The binder covers a patch where the target's N-terminal segment meets the helices and loops near its C-terminus, a surface that mixes leucines with charged side chains. The target is a response regulator transcription factor from Actinomycetes, possibly just one domain of it, and the binder is a nanobody.

Target sequence: MSSREELTDRELSILRALQGPATQREIGAALFLSINTVKAYNKSLYRKLGVASRHDAVTAARELGLI

Starting nanobody: QVQLVESGGGLVQAGGSLRLSCAVSGRTSGTAAVGWFRQAPGKEREFVATILWKSGLTLYADSVKGRFTISRDTAKNMVFLQMNSLKIEDTALYYCAVFLRGRGVRLYLPERYAYWGQGTQVTVSS

Structure prediction before any mutation:
Amino acid sequence: MSSREELTDRELSILRALQGPATQREIGAALFLSINTVKAYNKSLYRKLGVASRHDAVTAARELGLI
Amino acid sequence: QVQLVESGGGLVQAGGSLRLSCAVSGRTSGTAAVGWFRQAPGKEREFVATILWKSGLTLYADSVKGRFTISRDTAKNMVFLQMNSLKIEDTALYYCAVFLRGRGVRLYLPERYAYWGQGTQVTVSS
């Protein structure tokens, strides 16, 4: 599917977690990732979506049909 | 399917303003975003701006931030590009295009857009 071709499974996992209240550190703990790794996924995710904030990333992802 | 018709192009002096319009018609229910792209002679098609249909969230190319504003009128199925402080390098054929749900995530890539207008020419002179 097109979203798999553009977002990795890990980027999708991060994106789903961004819908809730968890901090980057808490997301890392839940996914067994370092905070630096979470920051790298967020940077890649925001760049692919063309956004600069968590709120906008979730908004765009919902409208595009990813989540 | 979906038809797009651009209008509002023309000849304008550097520093001037133009407002482009894009009328979107046909089967529009799957539209996630409408974007503007431009193509100058001898160059590849370049992302300008896009707007998400439901939220109105906007994305801009760095080269136009602060000078161009994209907006939409959902009742009329129209998208607009207000272009201020125009520069000679803004000279191009301007296209609007429709991004459908499920087509991907990179709204700045022209190959992800499903339907295109025929374009309206913007020419900026010194």

Every structure and binding outcome here comes from a prediction model, not from measurement. Residues are numbered sequentially along each chain, not by an antibody scheme. Each step edits the current lead, which at first is the starting nanobody.

Problem: Does Ser55 to Phe in CDR2, together with Arg106 to Leu in CDR3, improve binding over the current lead?

Solution: No, predicted binding declines. Ser55 hydrogen-bonds to target Glu63, while Arg106 lies against target Glu6 and Lys48. The variant cannot be placed reliably. Hydrophobic side chains may suit these charged neighbours poorly, but either edit could be responsible.

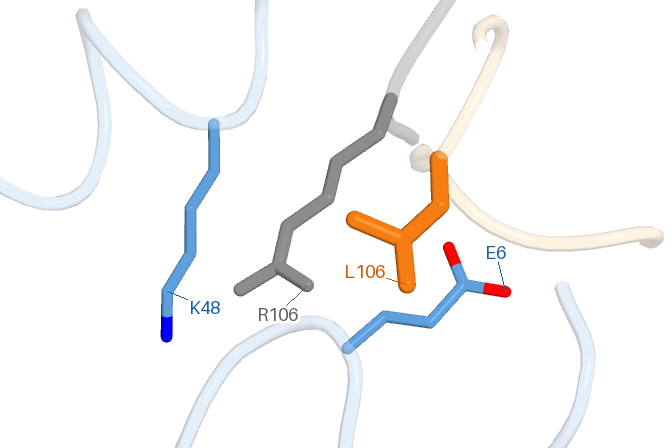
Arg106 to Leu near target Glu6 and Lys48, with the old side chain gray, the new one orange and target residues blue. Here and below, any dashes link polar atoms that lie close in one sampled model; only those that persist from model to model count as bonds in the text.

Problem: Do Leu57 to Phe in CDR2 and Gly102 to Ala in CDR3 weaken binding?

Solution: Yes, in the model they do. Leu57 rests on target Asp56, and Gly102 makes a backbone-to-backbone hydrogen bond with target Leu64. Both edits add bulk, but the resulting pose is too uncertain to show whether either causes crowding.

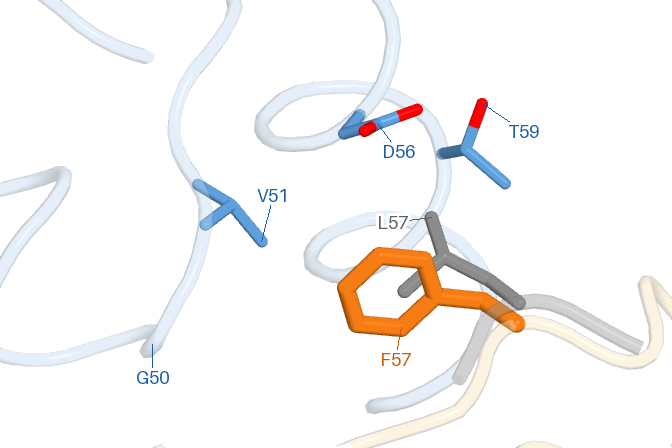
Leu57 to Phe, with target Gly50, Val51, Asp56 and Thr59.

Problem: Which binds more tightly, the current lead or a variant with Arg101 to Glu in CDR3?

Solution: The current lead is predicted to. Arg101 donates a hydrogen bond to the backbone of target Glu63, whereas glutamate only grazes target Glu63 and Leu64. A carboxylate cannot donate that bond, and it may also be repelled by the acidic neighbour.

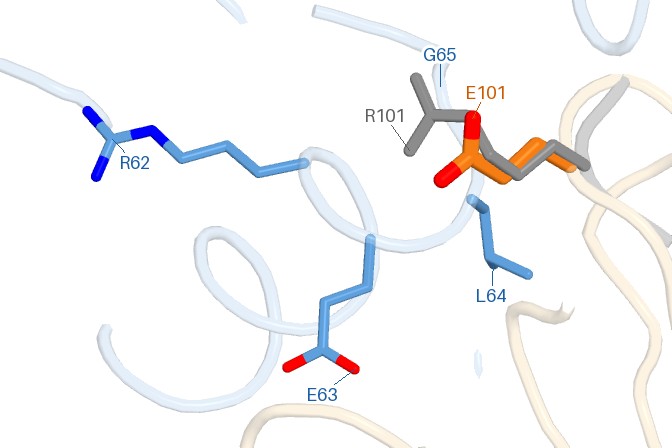
Arg101 to Glu beside target Glu63 and Leu64.

Problem: Does Arg106 to Glu do anything to binding at all?

Solution: Yes, it weakens modelled binding. Arg106 sits near the like charge of target Lys48, so reversal looks attractive. But its backbone also bonds to target Glu6, and an acid there may trade one repulsion for another. No dependable pose emerges to check this.

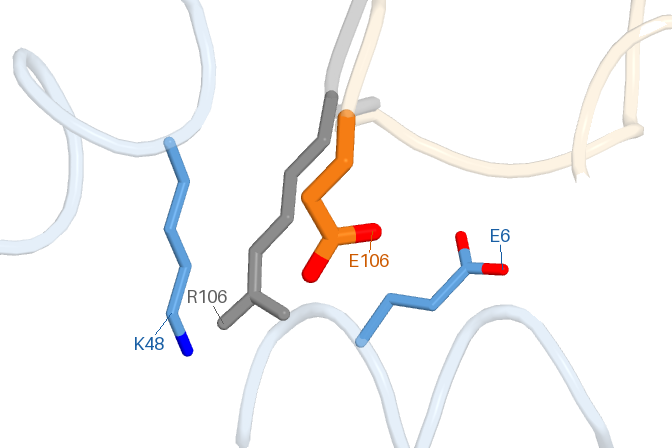
Arg106 to Glu, with target Glu6 and Lys48.

Problem: Is binding increased, decreased or unchanged by Arg112 to Gly in CDR3?

Solution: Increased, by prediction. Arg112 forms a salt bridge with target Glu6, and glycine keeps no lasting contact. Elsewhere, binder Arg101 now leans on target Leu64, while binder Tyr108 meets target Gly50 and hydrogen-bonds to the backbone of target Arg47. Removing the long side chain may let the loop settle better, outweighing the salt bridge. This variant becomes the current lead.

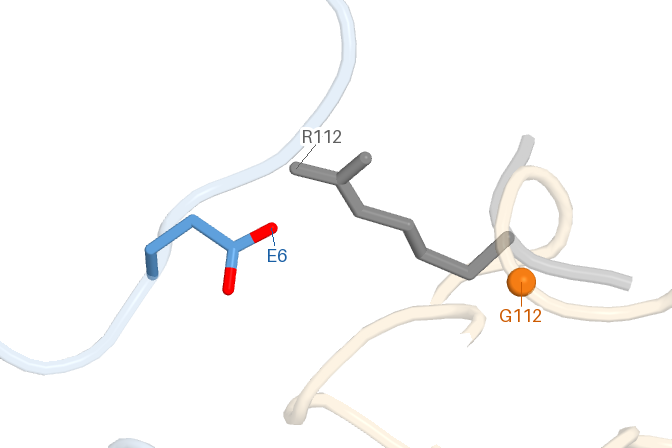
Arg112 to Gly, with target Glu6.

Problem: Is a variant with Phe99 to Asp and Arg106 to Glu, both in CDR3, likely to gain or lose affinity?

Solution: It is predicted to lose a great deal. Phe99 covers target Leu64, and in this lead Arg106 forms a salt bridge with target Glu5. The variant has no trustworthy pose. Placing one acid against a leucine and another beside a glutamate could be costly at both sites.

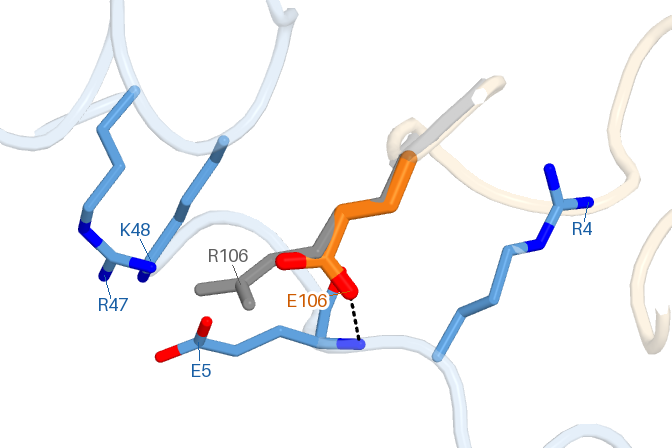
Arg106 to Glu near target Glu5, Arg47 and Lys48.

Problem: Do Arg103 to Tyr and Leu107 to Arg, both in CDR3, improve on the current lead?

Solution: Yes, computed binding improves greatly. Arg103 has no stable contact, and tyrosine merely brushes target Met1 and Ser3. Leu107 only skims target Leu49 and Leu64, but arginine hydrogen-bonds to the Leu49 backbone and lies along Leu64. Its hydrocarbon stem and polar tip seem suited to that pairing, though this step cannot divide the credit.

Binder Arg106 also gains a salt bridge and backbone bond with target Glu6 and escapes the like charge of target Arg47. Binder Leu57 reaches target Thr59, while binder Tyr108 leaves target Arg47 and Gly50. Both edits join the current lead.

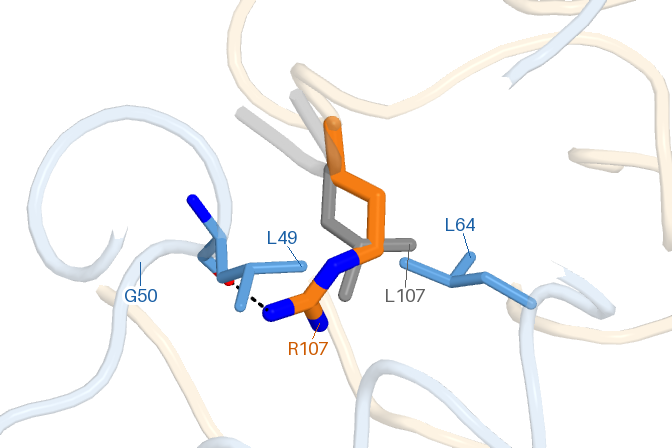
Leu107 to Arg, with target Leu49, Gly50 and Leu64.

Problem: Do Leu52 to Tyr in CDR2 and Tyr108 to Phe in CDR3 weaken binding?

Solution: Yes, sharply, according to the model. Tyr52 keeps leucine's contacts with target Ala60 and Glu63, adding target Leu64 and a hydrogen bond to the target Leu49 backbone. Phe108 stays on target Lys48, as tyrosine does. However, binder Ala32 and Arg107 lose target Leu64, and binder Arg106 loses its salt bridge. The larger ring at 52 may displace its neighbours, although it is not tested alone.

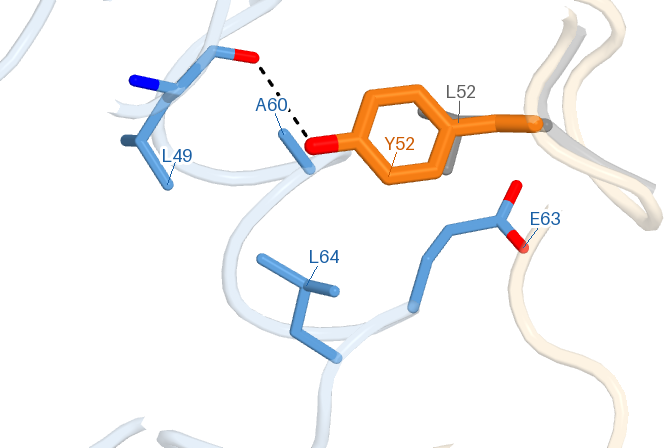
Leu52 to Tyr among target Leu49, Ala60, Glu63 and Leu64.

Problem: Which binds more tightly, a variant with Tyr103 to Arg and Arg106 to Ser, or the current lead?

Solution: The prediction favors the current lead. Position 103 stays marginal, just reaching target Met1. Ser106 hydrogen-bonds to target Glu6 and the target Glu5 backbone, but cannot make the salt bridge. Both it and binder Tyr108 lose touch with target Lys48. Neutral hydrogen bonds may be a poor substitute for arginine's charge and reach, though the edit at 103 could contribute.

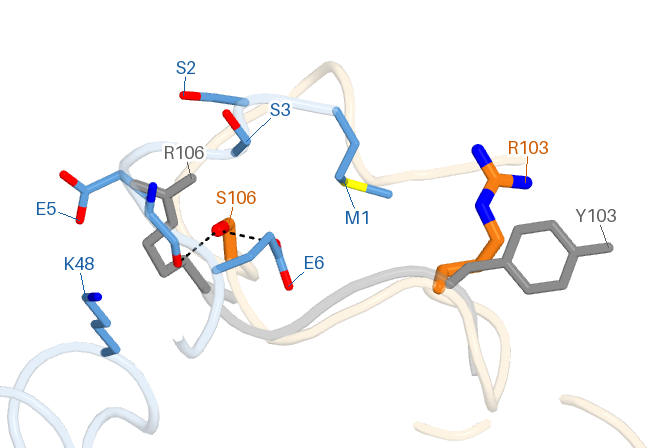
Arg106 to Ser and Tyr103 to Arg, with target Met1, Glu5, Glu6 and Lys48.

Problem: Does Gly104 to Leu in CDR3 affect binding at all?

Solution: Not really, it is predicted to be neutral. Glycine lightly touches target Ser3, Glu6 and Leu64, and leucine settles against Glu6. There is apparently room, but a charged neighbour may offer a leucine little reward. The current lead keeps glycine.

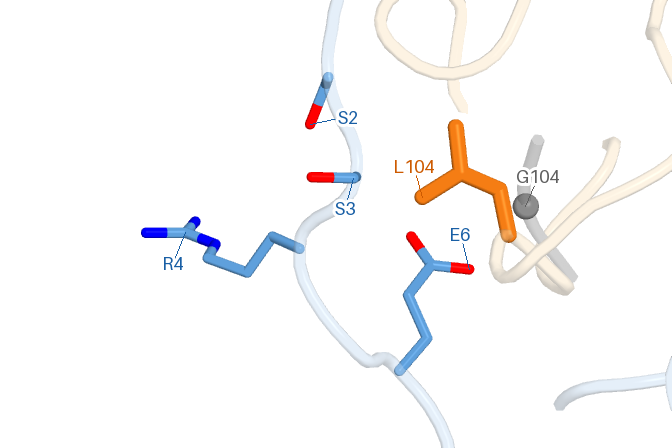
Gly104 to Leu near target Ser3 and Glu6.

Problem: Does Arg107 to Met leave binding increased, decreased or unchanged?

Solution: Decreased, in the model. Methionine keeps the contact with target Leu64 but loses the hydrogen bond to the target Leu49 backbone. Binder Leu57 also slips off target Thr59, and binder Arg106 comes close to the like charge of target Lys48. This single edit suggests that arginine's polar tip matters, since neither methionine nor the original leucine can supply that bond.

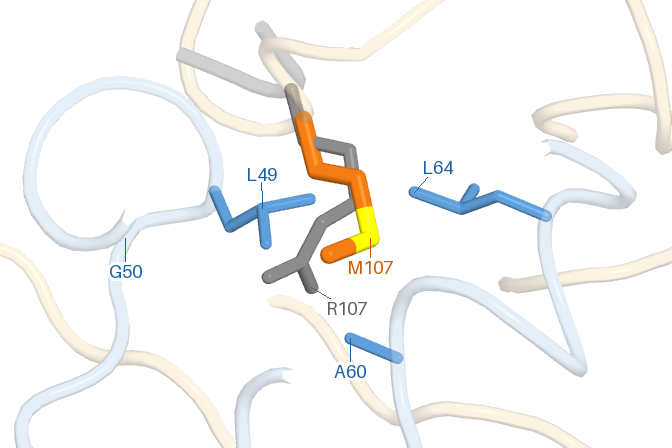
Arg107 to Met, with target Leu49 and Leu64.

Problem: Are Gly102 to Pro and Val105 to Ala, both in CDR3, likely to gain or lose affinity?

Solution: They are predicted to lose it. Proline, which has no backbone NH, touches target Gly65 but drops the bond to target Leu64. Val105 nestles among target Ser3, Glu6, Leu7, Lys48, Leu49 and Leu66, whereas alanine retains only Leu7 and the backbone bond to Glu6. Either the missing bond or the underfilled pocket could explain the decline.

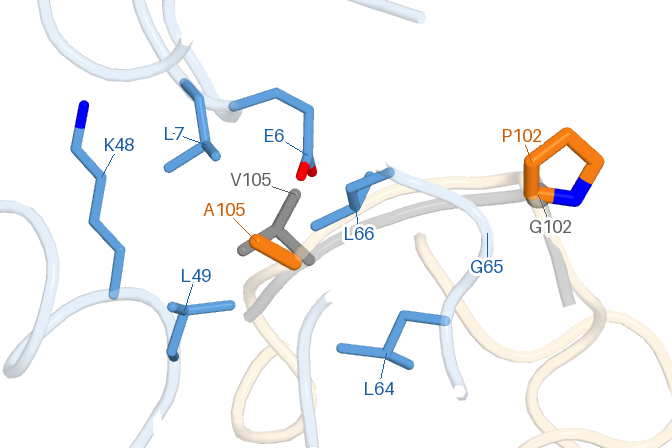
Val105 to Ala and Gly102 to Pro, with target Glu6, Leu7, Leu64 and Gly65.

Problem: Do Arg101 to Pro and Arg106 to Asn improve on the current lead?

Solution: No, predicted binding falls steeply. Arg101 now rests on target Gly65, which proline scarcely reaches. Asn106 turns to target Glu5, bonding to its backbone and abandoning target Glu6 and Lys48. Binder Val105 loses its backbone bond to target Glu6 too, so the pair may unseat this stretch of CDR3.

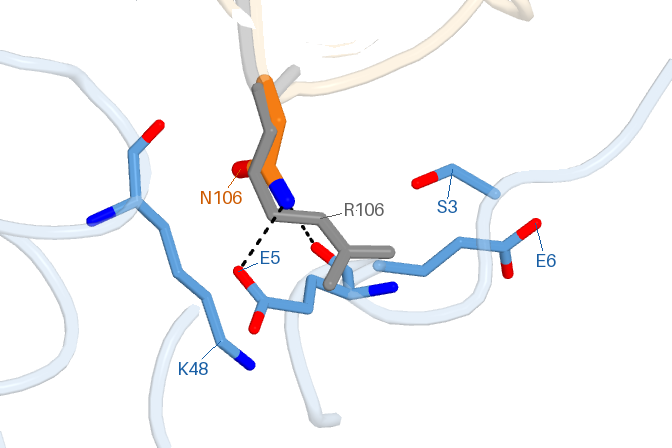
Arg106 to Asn near target Glu5, Glu6 and Lys48.

Problem: Do Gly102 to Tyr and Gly104 to Leu weaken binding?

Solution: No, modelled binding looks unaffected. Tyr102 preserves the backbone bond with target Leu64 and adds contact with target Gly65. Leu104 lies against target Met1 and Glu6. Position 102 therefore seems able to hold a large side chain, but the extra contacts bring no clear gain, and neither edit is kept.

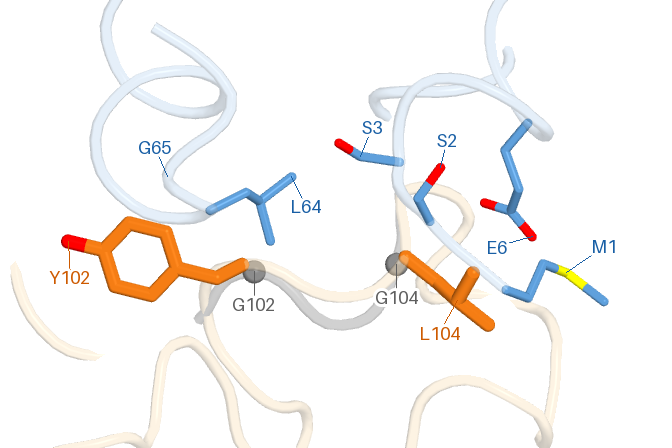
Gly104 to Leu and Gly102 to Tyr, with target Met1, Glu6, Leu64 and Gly65.

Problem: Which binds more tightly, the current lead or a variant with Ala32 to Lys in CDR1?

Solution: The current lead is expected to. Alanine sits against target Leu64, while lysine makes only glancing contact with target Glu63 and Leu64. Binder Gly102 loses its backbone bond to that leucine, and binder Arg107 loses its contact there. A long, charged side chain probably disrupts this close fit.

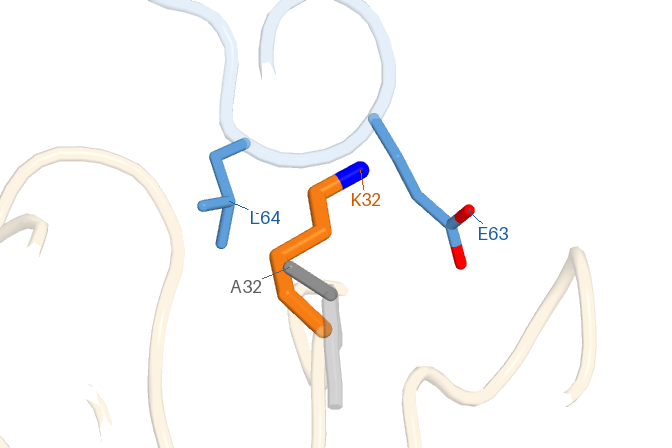
Ala32 to Lys beside target Glu63 and Leu64.

Problem: Do Val105 to Tyr and Tyr108 to Phe do anything to binding?

Solution: Yes, they are predicted to weaken it. Tyr105 touches target Glu5, Glu6, Leu7 and Lys48, but gives up Ser3, Leu49, Leu66 and the backbone bond to Glu6. Phe108 drifts off target Lys48, and binder Arg106 trades target Glu6 and Lys48 for Glu5. Tyrosine may be too large for valine's pocket, though the edit at 108 could share the blame.

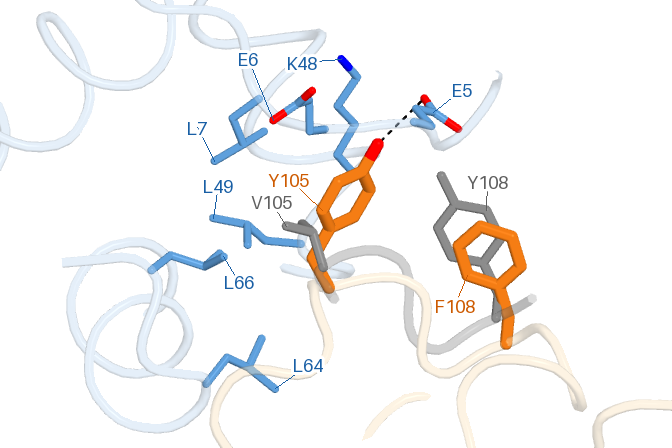
Val105 to Tyr and Tyr108 to Phe, with target Glu6, Leu7, Lys48, Leu49 and Leu66.

Problem: With Ser55 to Arg and Gly102 to Asn, is binding increased, decreased or unchanged?

Solution: Decreased, as computed. Arg55 lies against target Thr59 and Glu63 and keeps its backbone bond to Glu63, but loses serine's side-chain hydrogen bond. Asn102 keeps the bond with target Leu64, adds a backbone bond with target Ser3 and touches target Gly65. The serine bond is the visible loss, but neither edit is isolated.

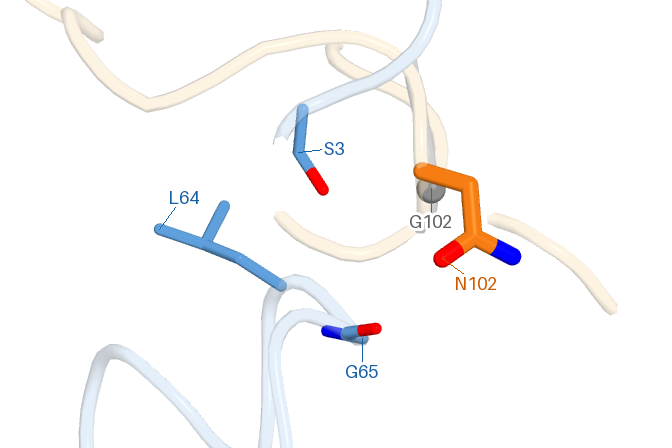
Gly102 to Asn, with target Ser3, Leu64 and Gly65.

The best design carries Arg112 to Gly, Arg103 to Tyr and Leu107 to Arg. It is predicted to bind far better than the starting nanobody, with a confidently modelled interface.

Final nanobody: QVQLVESGGGLVQAGGSLRLSCAVSGRTSGTAAVGWFRQAPGKEREFVATILWKSGLTLYADSVKGRFTISRDTAKNMVFLQMNSLKIEDTALYYCAVFLRGYGVRRYLPEGYAYWGQGTQVTVSS

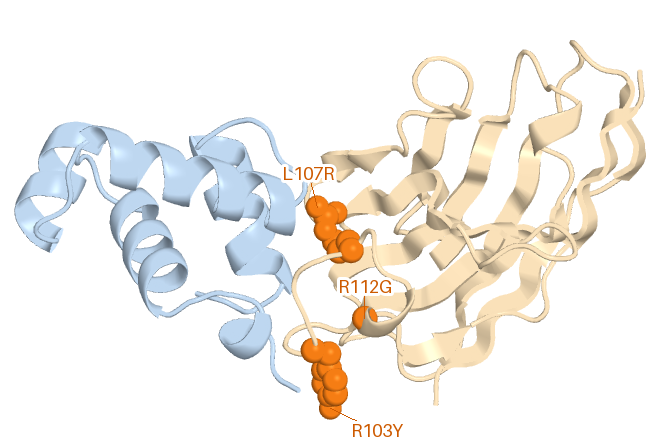
The whole final complex, with the target pale blue, the binder pale orange and side chains that differ from the start as orange spheres.

The predictions favor a binder that surrounds target Leu64 with a small Ala32, an aromatic Phe99 and the stem of Arg107, whose tip bonds to the target Leu49 backbone. They favor a mid-sized hydrophobic Val105 in the pocket by target Leu7, Leu49 and Leu66, and a positive Arg106 paired with target Glu6. In CDR2, Leu52, Lys54 and the small, polar Ser55 gather around target Glu63. Position 102 appears to need its backbone bond with target Leu64 more than glycine itself, position 104 tolerates leucine, and glycine is preferred to arginine at 112.

Edits made singly argue against acids at binder positions 101 and 106, lysine at 32 and losing the polar tip at 107. Paired edits warn, less certainly, against an acid at 99, proline at 101 or 102, tyrosine at 52, replacing Ser55 and resizing Val105. Throughout, the predictions favor judging a new contact by what happens to the contacts around it.